The target is a DUF5659 domain-containing protein from Pseudomonadota.

Target sequence: MKQNICTSDIVLAATLKVQGFQLDRIEKQGNRGIFHFPDVPRSTIQDFDLGKCLVEPAEFNNAIKALTTATRRII

Starting nanobody, numbered sequentially along the chain: QVQLQESGGGLVQAGGSLRLSCAASGSVSYIDLLTWYRQAPGKQREWVATMLEGMRPQYASSVEGRFTLSRDNAKNTVYLQMNSLKPEDTAVYYCNLDYNGDDYWGQGTQVTVSS

All structures and binding outcomes here are computer predictions, not measurements.

Q: Does predicted binding go up, down or stay flat after Asn96→Gln in the binder's CDR3?

A: Up. Gln96 keeps asparagine's hydrogen bond to target Arg73 and also packs against that arginine, probably thanks to its extra methylene. Elsewhere, binder Gln58 shifts its hydrogen bond from the backbone of target Ile26 to that of Asp24, and binder Asp98 loses one to target Thr69. This mutant becomes the template for further mutations.

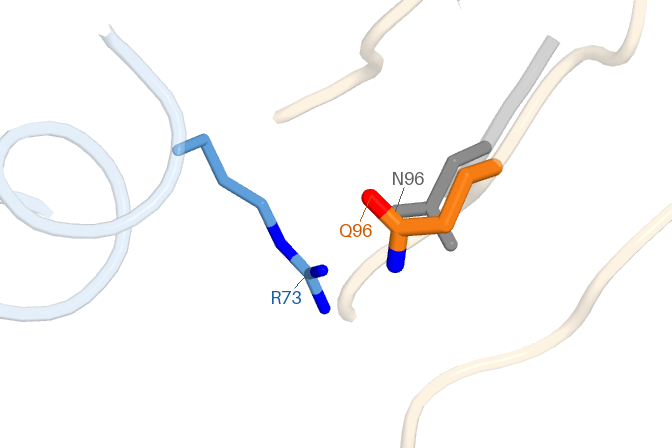
Asn96→Gln beside target Arg73, with the old side chain gray, the new one orange and the target blue. The close-ups each come from a single predicted structure, whose polar contacts are dashed; the description keeps to bonds found in a majority of the models.

Q: Would Leu33→Phe, in CDR1, be expected to mature affinity?

A: No, predicted affinity erodes. Leucine rests on target Thr69 and Ala70, and the ring adds Arg73. Although other contacts form, binder Thr50 stops packing on target Ile74, as does binder Asp98 on Thr69. Those losses may outweigh the gains in this setting, and the template keeps Leu33.

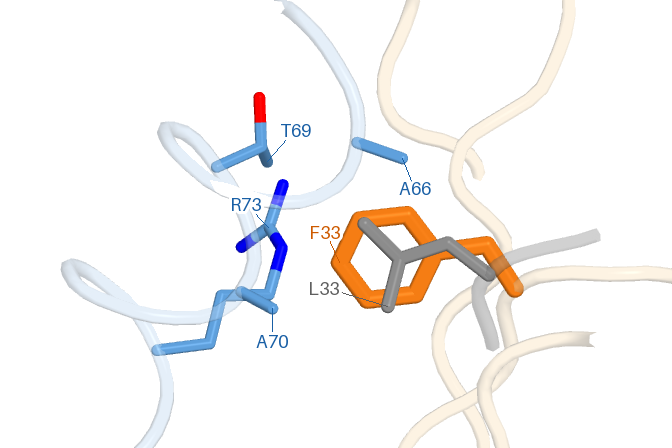
Leu33→Phe with target Ala66, Thr69, Ala70 and Arg73.

Q: Would the CDR2 mutant Met55→Tyr bind more weakly or more strongly than the template?

A: Much more weakly, the prediction suggests. Methionine lies against target Leu23 and Ile26, whereas the tyrosine mutant cannot be placed reliably. A rigid ring may not fit where a flexible chain does, but there are no trustworthy contacts to confirm this.

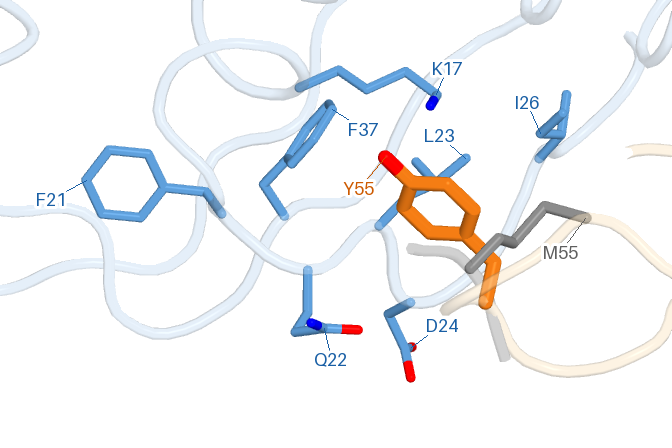
Met55→Tyr with nearby target residues, including Leu23 and Ile26.

Q: What is the likely effect of Met55→Phe?

A: A large loss in predicted binding. Again, no dependable arrangement emerges to replace methionine's contacts with target Leu23 and Ile26. Phenylalanine lacks tyrosine's hydroxyl, so the ring itself is the likelier problem. Met55 stays.

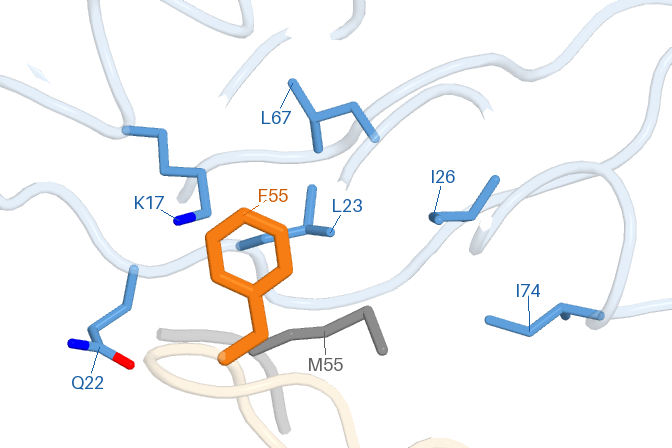
Met55→Phe amid target residues including Leu23, Ile26 and Leu67.

Q: Should Thr50→Ile, in CDR2, count as a gain-of-binding mutation?

A: Yes, the predicted gain is large. Both residues pack on target Ile74, but isoleucine replaces a hydroxyl with hydrocarbon, which plausibly suits that nonpolar neighbor better. Binder Thr35 and Tyr37 also gain hydrogen bonds to target Arg73, and binder Glu53 gains a backbone hydrogen bond to target Lys17. A few contacts lapse, including Leu33's with target Ala70 and Gln96's packing on Arg73. The template now carries Thr50→Ile/Asn96→Gln.

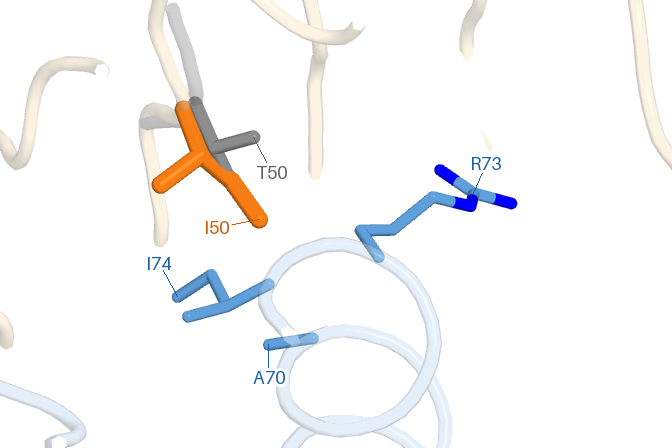
Thr50→Ile with target Ala70, Arg73 and Ile74.

Q: Is modelled binding higher, lower or unchanged after Thr35→Gly in CDR1?

A: Far lower. Threonine hydrogen-bonds to target Arg73, while glycine makes no lasting contact. Binder Tyr37 also loses its bond to Arg73, and binder Gly54 its backbone bond to target Leu23. Some new packing appears, but it apparently cannot replace these polar links. Thr35 is retained.

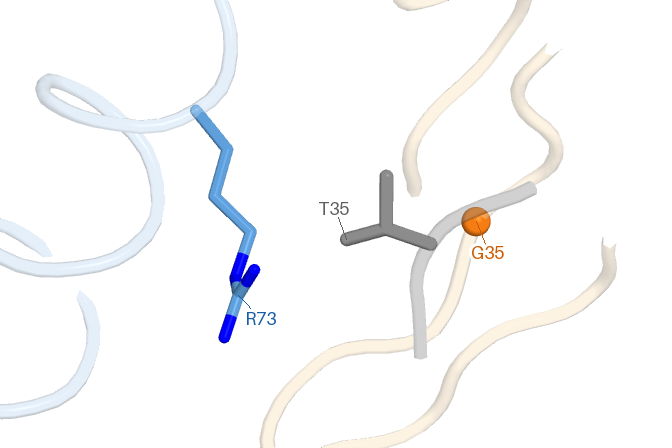
Thr35→Gly beside target Arg73.

Q: Is Met55→Ser an affinity-maturing mutation?

A: No, computed affinity falls sharply. In this template, methionine spans target Leu23, Arg25 and Ile26. Serine reaches only Leu23, though it adds a hydrogen bond to that residue's backbone, and binder Glu53 loses its bond to target Lys17. A short polar group seems a poor substitute for a long nonpolar one here, so the mutant is dropped.

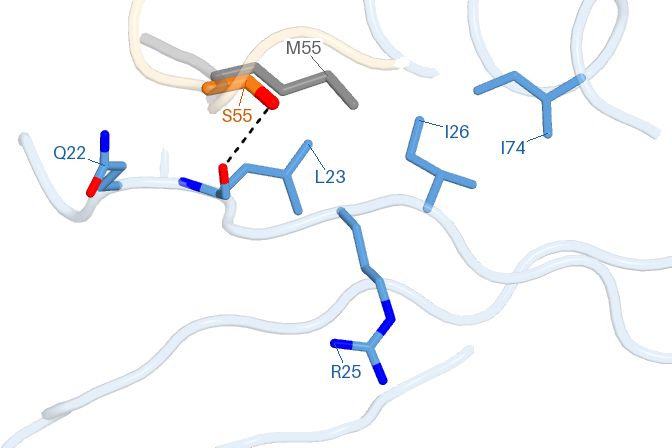
Met55→Ser near target Leu23, Arg25 and Ile26.

Q: With Leu52→His in CDR2, would binding be weaker or stronger than the template's?

A: Far weaker, as modelled. Leucine packs against target Lys17, presumably along the hydrocarbon part of its side chain. A polar ring may suit that spot poorly, but the mutant's placement is too uncertain to show why it suffers. Leu52 remains.

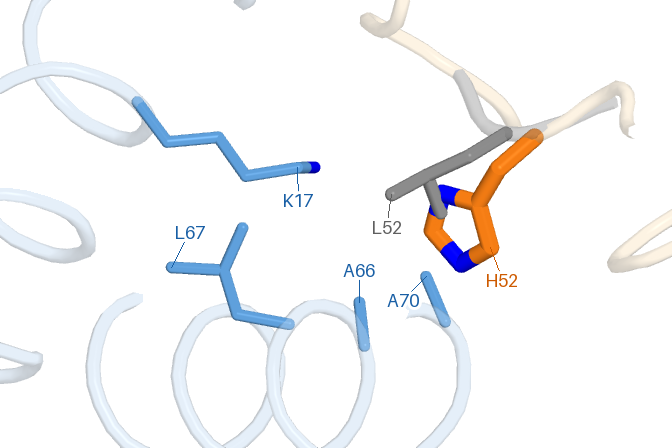
Leu52→His with target Lys17, Ala66, Leu67 and Ala70.

Q: What is Leu33→Phe likely to do in the current template?

A: It brings a predicted gain in binding. Here leucine touches only target Thr69, while phenylalanine covers Ala66, Thr69 and Ala70 along the helix. Binder Leu52 also picks up Ala66, although Met55 loses target Arg25.

The same mutation was unfavorable earlier, and the two templates differ only by Thr50→Ile. This time position 50 keeps its contact with target Ile74, which may let the ring's broader coverage pay off. A mutation is worth retesting once its surroundings change. The template becomes Leu33→Phe/Thr50→Ile/Asn96→Gln.

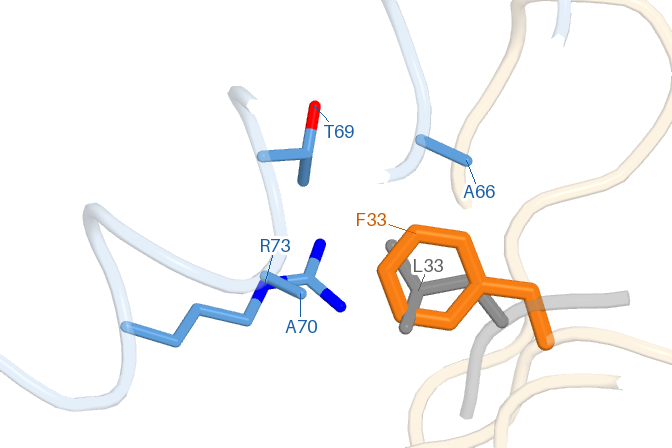
Leu33→Phe with target Ala66, Thr69, Ala70 and Arg73.

Q: Does Leu52→Trp qualify as a gain-of-binding mutation?

A: No, it is predicted to lose a great deal of binding. Tryptophan keeps leucine's contacts with target Lys17 and Ala66 and adds Leu23, Leu67 and Ala70. These contacts alone do not explain the loss, though so large a ring may crowd the site. The template is unchanged.

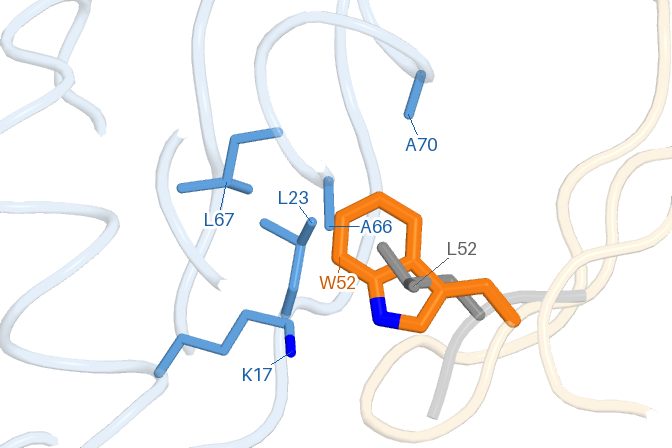
Leu52→Trp with target Lys17, Leu23, Ala66, Leu67 and Ala70.

Q: Which way does predicted binding move after Gln58→Asp in CDR2?

A: Steeply down. Glutamine packs on target Arg25 and hydrogen-bonds to the backbone of Ile26. Aspartate loses both contacts and touches Ile74 instead. It is shorter, lacks a side-chain hydrogen-bond donor and puts a charge by a nonpolar residue, any of which could contribute. Gln58 is kept.

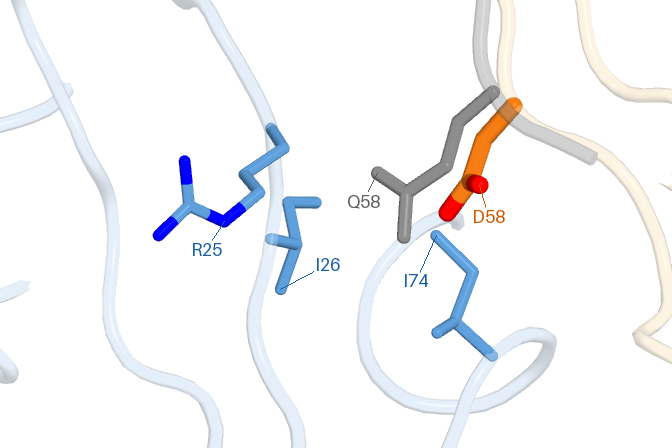
Gln58→Asp near target Arg25, Ile26 and Ile74.

Q: Would Phe33→Asp be expected to mature affinity?

A: No, predicted affinity erodes badly. Aspartate forms a salt bridge with target Arg73 but gives up the ring's packing on Ala66, Thr69 and Ala70. Binder Tyr37 also loses its bond to Arg73, and Leu52 its contact with target Lys17. The charge pair seems too little compensation for uncovering the helix, and Phe33 stays.

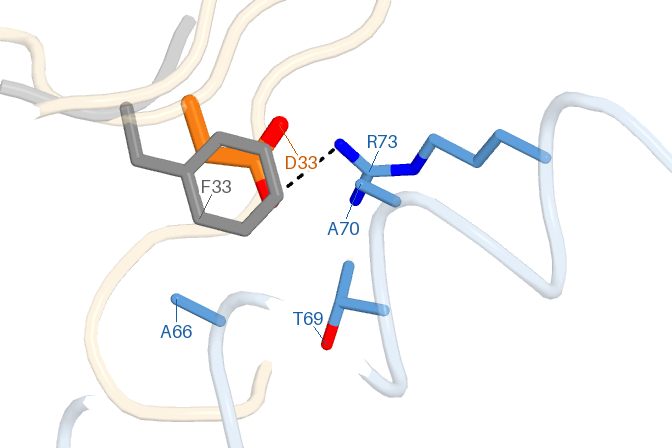
Phe33→Asp with target Ala66, Thr69, Ala70 and Arg73.

Q: Would the Leu52→Phe mutant bind more weakly or more strongly than the template?

A: More weakly in the prediction, though the drop is smaller than with tryptophan or histidine. The ring adds target Leu67 and Ala70 to leucine's Lys17 and Ala66, so the contacts again offer no clear explanation. All three rings fare worse than leucine, suggesting that shape matters more than reach. Leucine is retained.

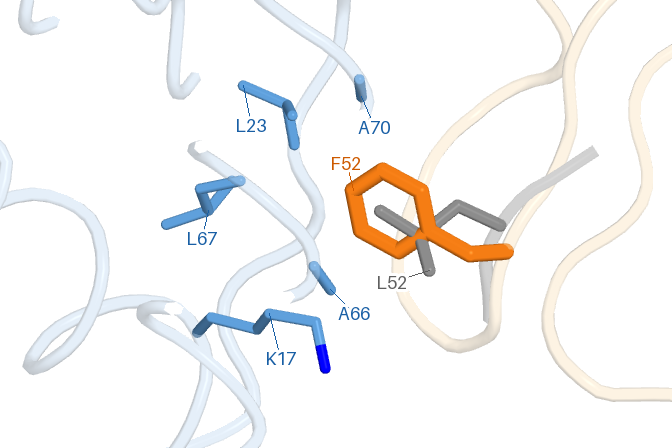
Leu52→Phe with target Lys17, Leu23, Ala66, Leu67 and Ala70.

Q: What effect should we expect from Gly54→Ala in CDR2?

A: Likely a loss in predicted binding. Alanine preserves glycine's backbone hydrogen bond to target Leu23 and adds packing on Lys17. No lost contact accounts for the result, but the loop may need a backbone conformation that glycine adopts more easily. The template keeps Gly54.

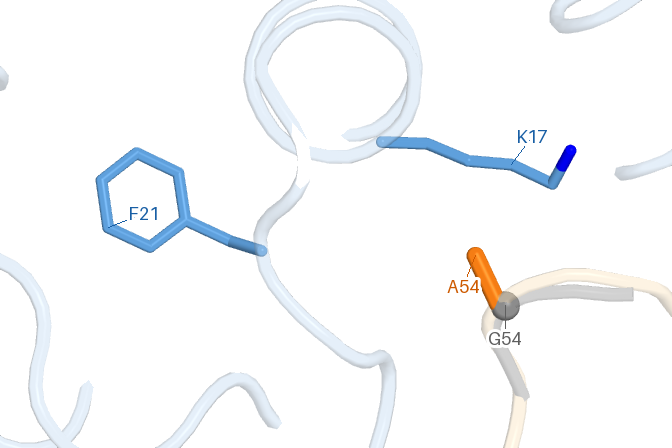
Gly54→Ala near target Lys17 and Phe21.

Q: Should Asp98→Ile, in CDR3, be considered a gain-of-binding mutation?

A: No, modelled binding drops heavily. Aspartate's salt bridge with target Arg73 gives way to packing on Lys65 and Thr69. Binder Asp32 and Asp103 form salt bridges with target Lys17 and Lys65, respectively, but binder Trp47 and Ile50 both let go of target Ile74. Removing the charge partner of Arg73 appears to unsettle the wider interface, so Asp98 stays.

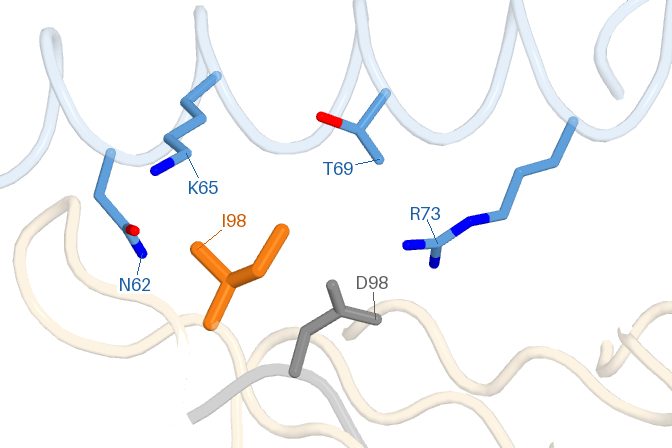
Asp98→Ile with target Asn62, Lys65, Thr69 and Arg73.

Q: Does computed binding rise, fall or hold after Met55→Thr?

A: It falls a long way. Threonine still touches target Leu23 but, like serine, loses Ile26, while binder Arg56 gains a contact with target Gln22. Since both short side chains and both rings do poorly, this site probably favors methionine's combination of length and flexibility. The mutation is not carried forward.

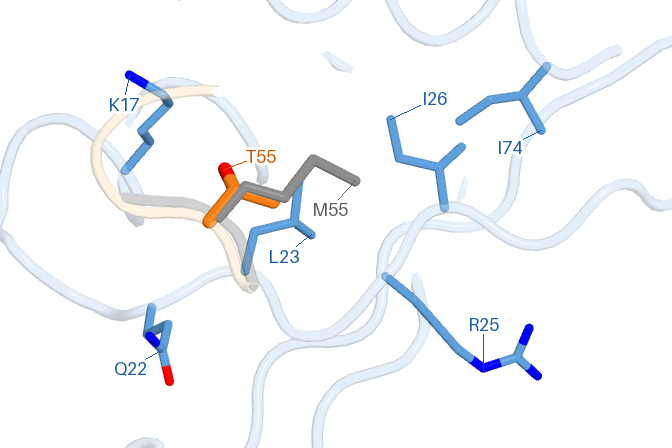
Met55→Thr amid target residues including Gln22, Leu23 and Ile26.

The best design is Leu33→Phe/Thr50→Ile/Asn96→Gln, with a confidently modelled interface and far better predicted binding than the starting nanobody.

Final sequence: QVQLQESGGGLVQAGGSLRLSCAASGSVSYIDFLTWYRQAPGKQREWVAIMLEGMRPQYASSVEGRFTLSRDNAKNTVYLQMNSLKPEDTAVYYCQLDYNGDDYWGQGTQVTVSS

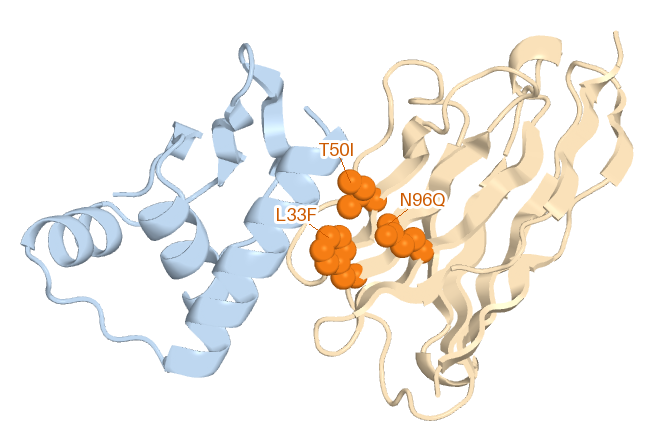
The final complex, with the target pale blue, the binder pale orange and the side chains of Phe33, Ile50 and Gln96 as orange spheres.

The predictions favor a binder that surrounds target Arg73 with polar partners: hydrogen bonds from Thr35, Tyr37 and Gln96, and a salt bridge from Asp98. The neighboring helical surface prefers nonpolar cover, with binder Trp47 and Ile50 on target Ile74, and binder Phe33 on target Ala66, Thr69 and Ala70. That ring helps only in the template containing Ile50.

CDR2 does best with leucine at 52 against target Lys17 and Ala66, glycine at 54, and a long, flexible methionine at 55 across target Leu23 and Ile26. The backbones of binder Gly54 and Arg56 hydrogen-bond to Leu23, Arg56 forms a salt bridge with target Asp24, and binder Gln58 reaches the backbone of Ile26.

The predictions argue against rings at binder positions 52 and 55, short polar residues at 55, alanine at 54, aspartate at 33 or 58, and removing the Arg73 partners at 35 or 98. They favor a well-fitting side chain over one that merely touches more of the target.